Antibody mutations at the interface with a MoaD/ThiS family protein

The target was a bacterial MoaD/ThiS family protein: MEITVKLFATLRKYLPEGSDRFSCHLQLDSDVKVLDVIKKLGIPEDMPKIILINGIHAKIDQKLKNGDLVAIFPPVAGG

The starting antibody Fv, with heavy (H:) and light (L:) chains each numbered sequentially, was: VH: QVQLVQSGAEVKKPGSSVKVSCKASGGTFDYYAMRWVRQAPGQGLEWIGRIDPDYGETNYNQKFKGRATITADKSTSTAYMELSSLRSEDTAVYYCARFGDPRYPSFDYWGQGTLVTVSS VL: QIQLTQSPSSLSASVGDRVTITCSASSSVYYLYWYQQKPGKAPKAWIYYTSKLASGVPSRFSGSGSGTDYTLTISSLQPEDFATYYCQQIYGGIATFGGGTKVEIK

Modelled complex:
């Protein structure tokens, strides 16, 4: 499956080279969760974060499907 | 079209510092991260670090953490890389580089390089 | 930090040859890039995201791989392809380059 990940604020430091300003694409196997995306980008698992899937609040263990847009924010938008 | 112009060559003594500048033109300076890469004579490429010019967040190769400082000035569209405690093995050409939109023909932009020579 | 080992470090080939360059990572990576560099010039991004050709890169170039093992292939080497090729990865916002592979005229 393929998903789009948007990273905001201080989390933009985890975007790969050649990404759009806020987003990257990930090619994933089936049965993938938000946590797996976080691991693949190298974002610390224990860092507080707000997760949206297609604009809706989600948990780190929520399953993903092809074409999902995952947006990740730090809990305080700033910095 | 994006253009990156770096400061001129420098000759430095061991133990001193160097600050290389990289001025961007022809694009949105703060839209893409600025990277710094060096190449010692006859050697391969070595990634030093990068900065998000909009937010100011930096990432460093662990080899250079504590010695390298990358900064950006949005008002002048200029990024800087400062390397302290210079040694002879820091002799290299230093490049700034950034990506643009990968859908366009020239999405990867490099400065002309800055030779830094560290000699006793 | 993830180490990239390129193989071979150099090779000699003739025009028309099929050339394969490998890049092995010390642990799994997800973003793998290839750069071409000619003497006295800055590098150029050549392949990004494992297999996507940068604009203007000839279709005789291809990239493949996953996990720890990646390749750049030139199906029929041309005179303008003699250069040094570097792989690069990024993980957790930290990039590293491979040691390079010099492709020379035989």
């Amino acid at each position: 499956m393929e998903i789009t990940v948007k990273l905001f604020a201080t989390l933009r430091k985890y975007l790969p080279e050649g990404s759009d300003r806020f987003s990257c694409h990930l090619q994933l196997d089936s049965d993938v969760k938000v946590l797996d995306v976080i691991k693949k980008l190298g974002i610390p698992e224990d860092m507080p974060k707000i997760i949206l899937i297609n604009g809706i609040h989600a948990k780190i263990d929520q399953k993903l499907k092809n074409g999902d847009l995952v947006a990740i924010f730090p809990p305080v938008a700033g910095g | 079209q994006v253009q990156l112009v770096q400061s001129g060559a420098e000759v430095k003594k061991p133990g001193s510092s160097v600050k290389v500048s990289c001025k961007a033109s022809g694009g949105t300076f703060d839209y893409y991260a600025m990277r710094w890469v060096r190449q010692a004579p006859g050697q391969g490429l070595e990634w030093i670090g990068r900065i998000d010019p909009d937010y100011g967040e930096t990432n460093y190769n662990q080899k250079f953490k504590g010695r390298a400082t990358i900064t950006a000035d949005k008002s002048t569209s200029t990024a800087y890389m400062e390397l302290s405690s210079l040694r002879s093995e820091d002799t290299a050409v230093y490049y700034c580089a950034r990506f643009g939109d990968p859908r366009y023909p020239s999405f990867d932009y490099w400065g002309q390089g800055t030779l830094v020579t560290v000699s006793s | 930090q993830i180490q990239l080992t390129q193989s071979p470090s150099s090779l000699s080939a003739s025009v028309g040859d099929r050339v394969t360059i490998t890049c092995s990572a010390s642990s799994s990576v997800y973003y793998l890039y290839w750069y071409q560099q000619k003497p006295g010039k800055a590098p150029k991004a050549w392949i990004y995201y494992t297999s996507k050709l940068a604009s203007g890169v000839p279709s005789r170039f291809s990239g493949s791989g996953s996990g720890t093992d990646y390749t750049l292939t030139i199906s029929s080497l041309q005179p303008e392809d003699f250069a040094t090729y570097y792989c690069q990865q990024i993980y957790g916002g930290i990039a590293t380059f491979g040691g390079g592979t010099k492709v020379e005229i035989k």

Every structure and binding outcome described here was predicted by computation, and none was measured.

1. The first mutant carried H:F99E. In the starting parent sequence, H:Phe99 of CDR-H3 lay against target Glu17 and Gly18 (target residues take no prefix). Predicted binding was weaker, and the phenylalanine stayed. The mutant could not be placed reliably on the target, but it had probably traded a useful packing surface for repulsion from Glu17.

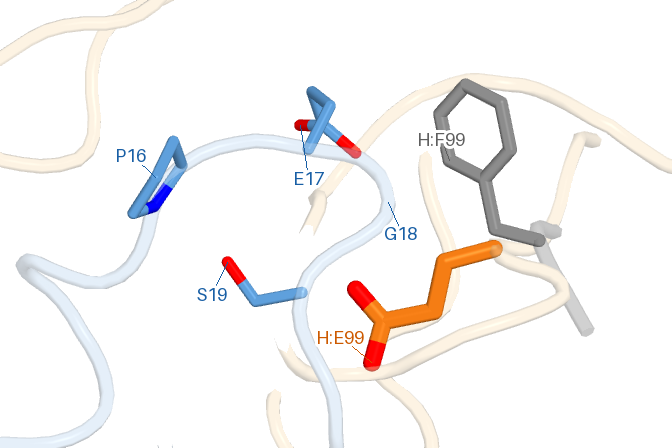
H:F99E is overlaid on the parent pose near Glu17 and Gly18, with the old side chain gray, the new one orange and target residues blue. In every panel, a dashed line is a polar contact in that particular model; some don't hold up in repeat predictions, and the text doesn't count them.

2. L:Y30R replaced a CDR-L1 tyrosine that rested on Lys40, in a target helix. The mutation was predicted to destabilize the complex and was dropped. No dependable binding geometry emerged. An aromatic ring can lie along the hydrocarbon stem of a lysine, whereas arginine likely brought two positive charges together.

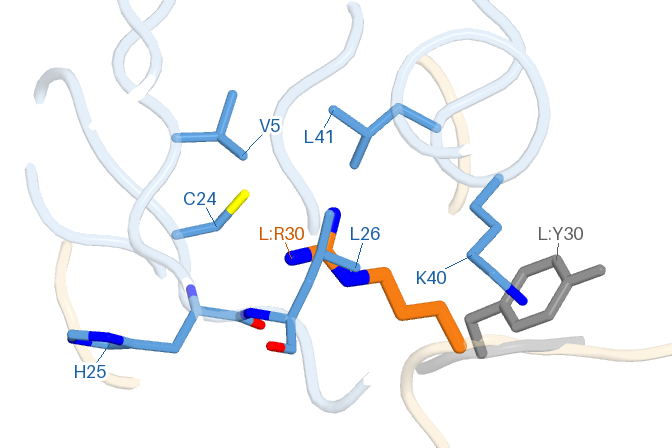
L:Y30R is overlaid on the parent pose beside Leu26, Lys40 and Leu41.

3. In CDR-L3, L:I90F changed an isoleucine that touched Pro16 and Glu17 in a target loop. Predicted binding was stronger, and this mutant became the parent sequence. The phenylalanine kept both contacts and also reached Leu15. Elsewhere, L:Tyr49 gained hydrogen bonds to the backbone of Glu17 and Ser19, while H:Arg35 lost its packing against Glu17. The broader ring probably covered the loop more fully.

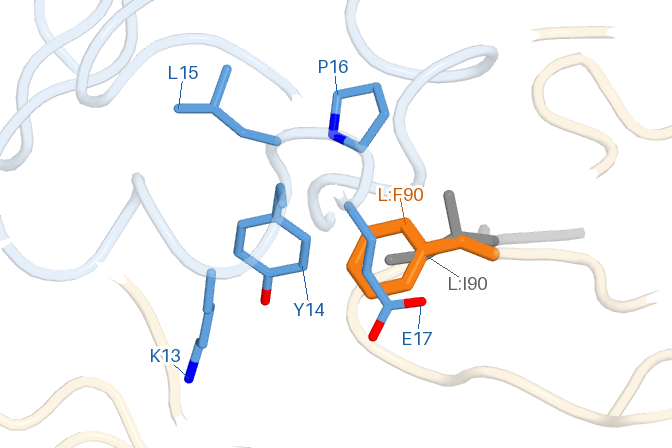
L:I90F is shown with the target stretch from Lys13 to Glu17.

4. H:R35H altered the CDR-H1 arginine that formed a salt bridge with Glu17. Predicted binding was far weaker, so the arginine was retained. With no trustworthy model of the mutant complex, the reason could only be inferred: histidine is shorter and mostly uncharged at neutral pH, making it a poor substitute beside a carboxylate.

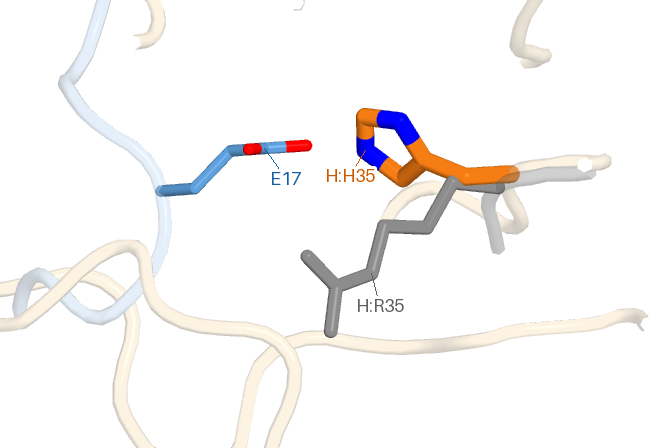
H:R35H is overlaid on the parent pose next to Glu17.

5. H:Y31F removed the hydroxyl from a CDR-H1 tyrosine that leaned on Arg21. Predicted binding was essentially unchanged, and the parent sequence was kept. Phenylalanine made the same contact, suggesting that the hydroxyl contributed little.

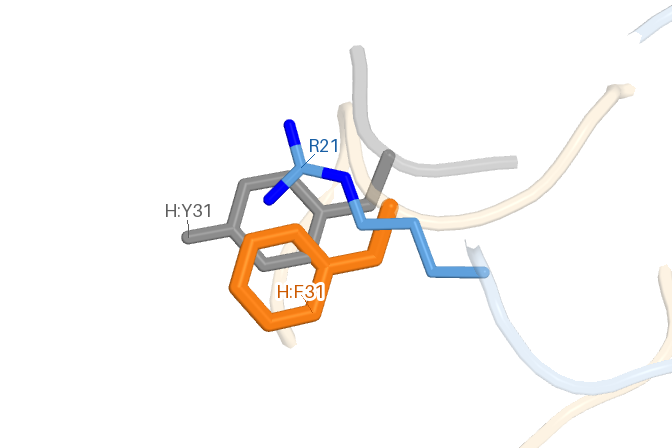
H:Y31F is shown beside Arg21.

6. L:G92I put a branched side chain on a CDR-L3 glycine whose backbone was hydrogen-bonded to that of Leu41. This was predicted to destabilize the complex severely, and the glycine remained. The mutant had no well-defined position on the target. Such a close approach between backbones may have left little room for a side chain, or required a loop shape that glycine adopts most easily.

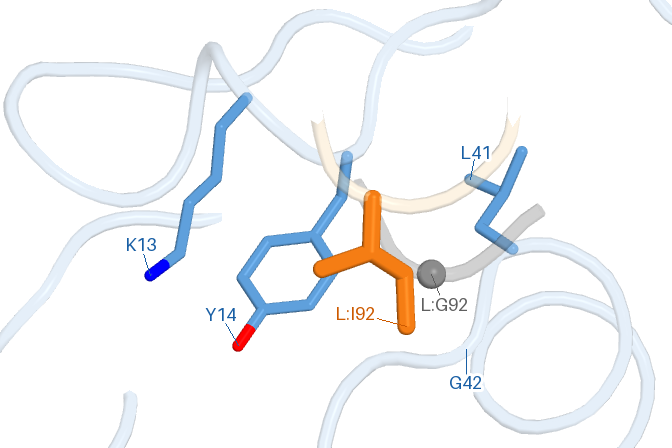
L:G92I is shown among Lys13, Tyr14, Leu41 and Gly42.

7. L:Y31F took the hydroxyl off a CDR-L1 tyrosine that sat against Pro16, Leu26 and Leu41. Predicted binding was far stronger, and the mutation joined L:I90F in the parent sequence. The ring kept the same nonpolar neighbors, so a plausible reason was that a polar group no longer had to be buried among them. Other contacts changed too: H:Trp47 gained a hydrogen bond to Glu17 and H:Arg35 packed against it again, while H:Glu57 lost its salt bridge with Lys13 and L:Tyr49 lost hydrogen bonds to the backbone of Glu17 and Gly18.

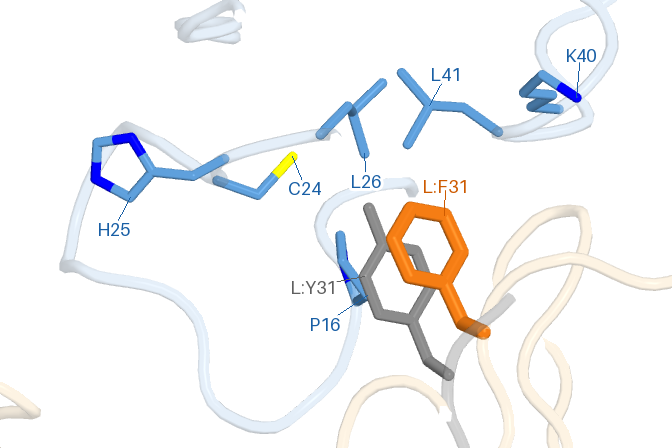
L:Y31F is shown with Pro16, Leu26, Leu41 and their neighbors.

8. L:K52R exchanged a CDR-L2 lysine that had no lasting contact with the target. The predicted stability of the complex hardly moved, and the mutation was not adopted. Arginine only grazed Gln27, and H:Pro102 picked up a contact with Gly18. The position seemed too peripheral for a swap between positive residues to matter.

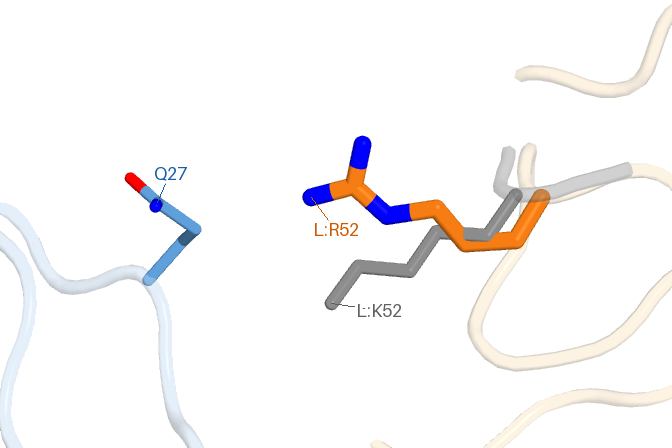
L:K52R is shown near Gln27.

9. L:A95K placed a long, positive side chain where a CDR-L3 alanine had just brushed Glu17. The result was weaker predicted binding, so the alanine stayed. Lysine packed against Glu17 and formed a salt bridge with it, and the bridge between H:Glu57 and Lys13 returned. However, H:Trp47 lost its hydrogen bond to Glu17, and H:Arg50 lost those to the backbone of Lys13 and Leu15. Glu17 already had H:Arg35 and H:Arg50 as partners, and another positive group probably crowded the site.

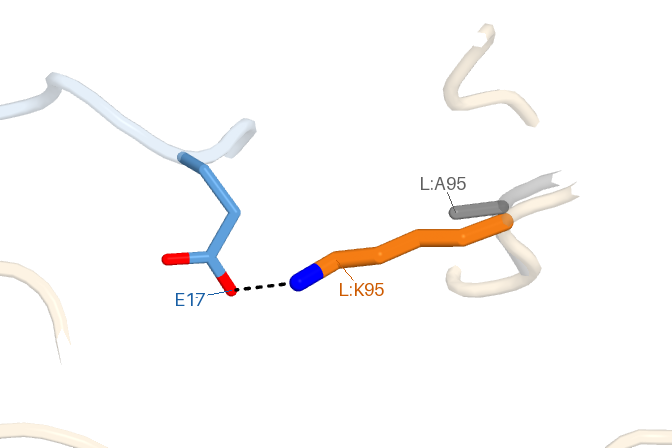
L:A95K is shown next to Glu17.

10. L:G92L returned to the glycine that shared a backbone hydrogen bond with Leu41. Leucine was predicted to destabilize the complex and was not carried forward. The antibody shifted on the target, and the leucine lay against Lys13 and Tyr14 without the bond to Leu41. New heavy-chain contacts formed with Ser19, Arg21 and His25, but H:Trp47 and H:Arg50 lost hydrogen bonds. As with isoleucine, the original arrangement apparently could not accommodate the bulk.

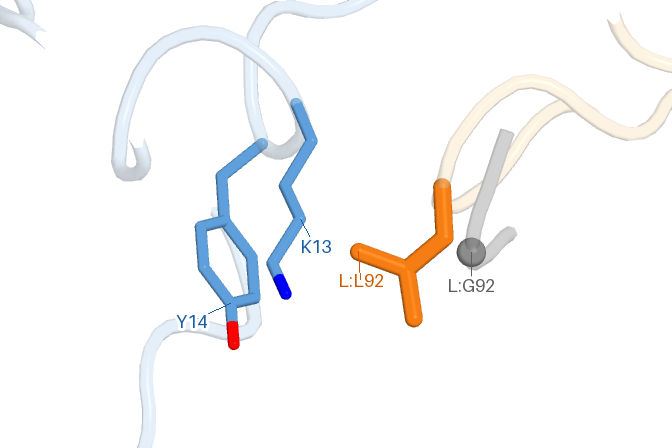
L:G92L is shown near Lys13 and Tyr14, with the parent antibody overlaid on the mutant pose.

11. H:Y31D put an acid in place of the tyrosine that rested on Arg21. Predicted binding stayed about level, leaving the parent sequence as it was. Aspartate still touched Arg21 and added a salt bridge with it. That attraction may only have offset the loss of the ring and the cost of stripping water from the charges.

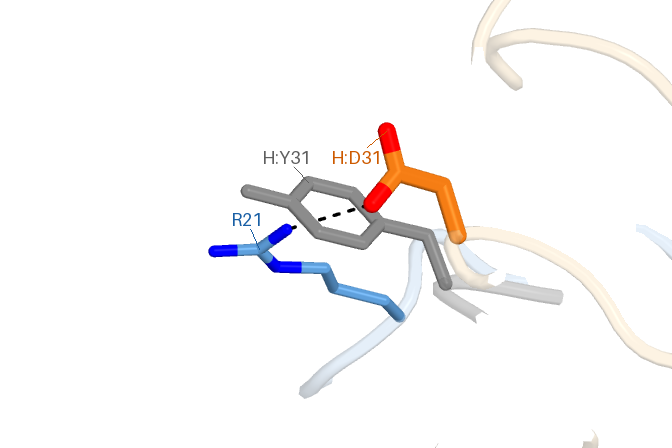
H:Y31D is shown with Arg21.

12. H:D101S removed a negative charge from CDR-H3, at a residue with no persistent target contact. The mutation was predicted to be roughly neutral and was set aside. Serine found no steady partner either, although H:Asp30 gained a salt bridge with Arg21. Neither side chain appeared to contribute much at this position.

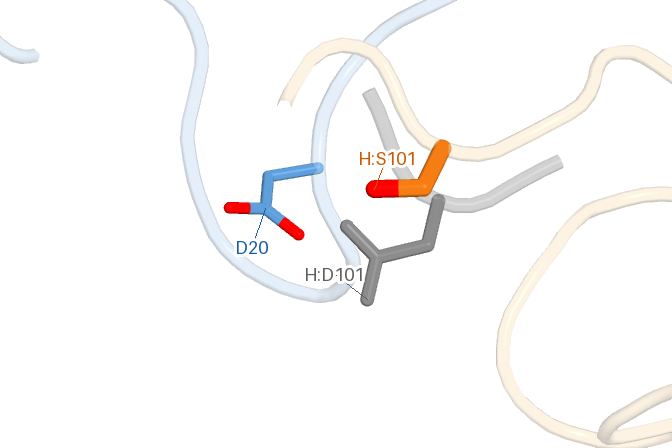
H:D101S is shown near Asp20.

13. H:Y31E substituted a longer acid for the same tyrosine that lay on Arg21. There was no appreciable change in predicted binding, and the tyrosine was kept. Glutamate made only glancing contact with Arg21, while the hydrogen bond from H:Trp47 to Glu17 and the contact of L:Tyr49 with Pro16 disappeared. Alongside phenylalanine and aspartate, this pointed to a tolerant position.

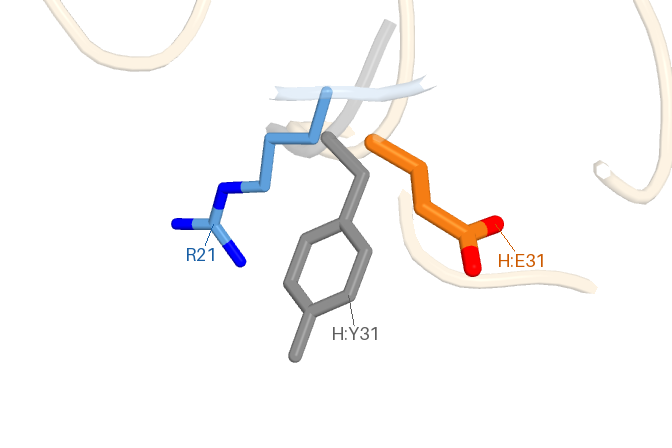
H:Y31E is shown alongside Arg21.

14. H:R50L replaced a CDR-H2 arginine that formed a salt bridge with Glu17 and hydrogen bonds to the backbone of Lys13 and Leu15. The mutation was predicted to stabilize the complex, and it entered the parent sequence. Leucine itself scarcely reached Lys13. The backbones of H:Asp30 and H:Tyr31 gained hydrogen bonds to Arg12, and H:Asp30 paired with Arg21, while H:Trp47, H:Tyr55 and L:Tyr49 lost contacts. These exchanges did not clearly explain the result. Perhaps burying the arginine had cost more than it returned, since H:Arg35 already balanced Glu17.

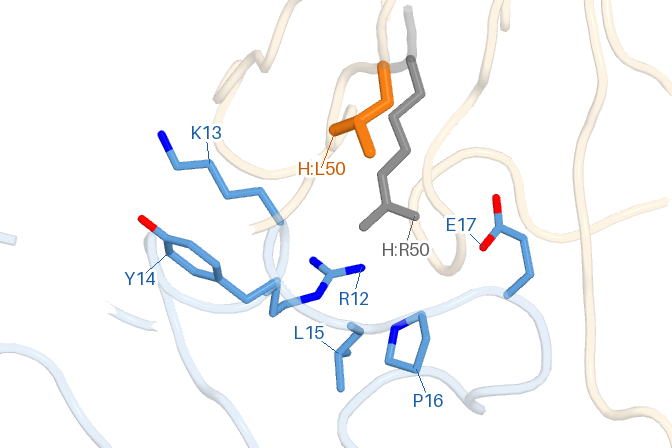
H:R50L is shown with the target stretch from Arg12 to Glu17.

15. H:D54Q neutralized a CDR-H2 aspartate that made salt bridges with Arg12 and Arg21. Predicted binding was much the same, and the aspartate was retained. Glutamine hydrogen-bonded to both arginines, which suggested that a neutral polar partner could serve about as well as a charged one.

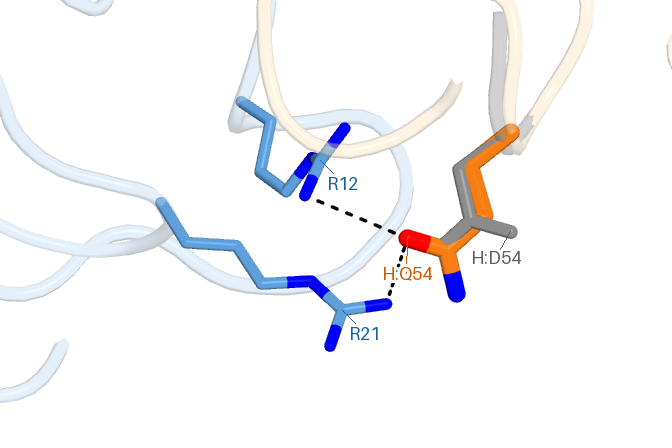
H:D54Q is shown with Arg12 and Arg21.

The best design overall combined L:I90F, L:Y31F and H:R50L, and had a confidently modelled interface and far stronger predicted binding than the start: VH: QVQLVQSGAEVKKPGSSVKVSCKASGGTFDYYAMRWVRQAPGQGLEWIGLIDPDYGETNYNQKFKGRATITADKSTSTAYMELSSLRSEDTAVYYCARFGDPRYPSFDYWGQGTLVTVSS VL: QIQLTQSPSSLSASVGDRVTITCSASSSVYFLYWYQQKPGKAPKAWIYYTSKLASGVPSRFSGSGSGTDYTLTISSLQPEDFATYYCQQFYGGIATFGGGTKVEIK

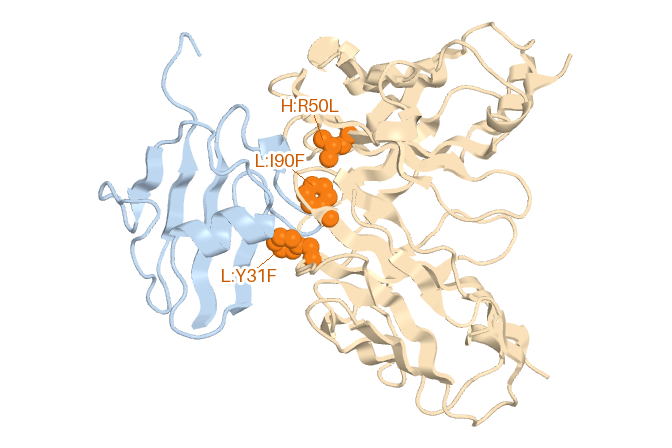
The whole final complex is shown with the target pale blue, the antibody pale orange and the side chains that differ from the start as orange spheres.

Taken together, the predictions favored aromatic cover for the target loop around Pro16 and the nearby Leu26, Lys40 and Leu41. Phenylalanine was preferred over tyrosine at L:31 and over isoleucine at L:90, and the rings of H:Phe99 and L:Tyr30 fared better than the charged replacements tried. For Glu17, they favored a salt bridge from H:Arg35, with the uncharged H:Leu50 and the small L:Ala95 nearby. They also favored glycine at L:92, where the backbone met that of Leu41.

Around Arg12 and Arg21, the final model used acidic side chains and backbone hydrogen bonds, but there was latitude: H:31 accepted aromatic or acidic residues, and H:54 an acid or an amide. The changes to avoid, by these predictions, were bulk at L:92, loss of the arginine at H:35, like charges facing Glu17 or Lys40, and extra positive charge around an already paired Glu17.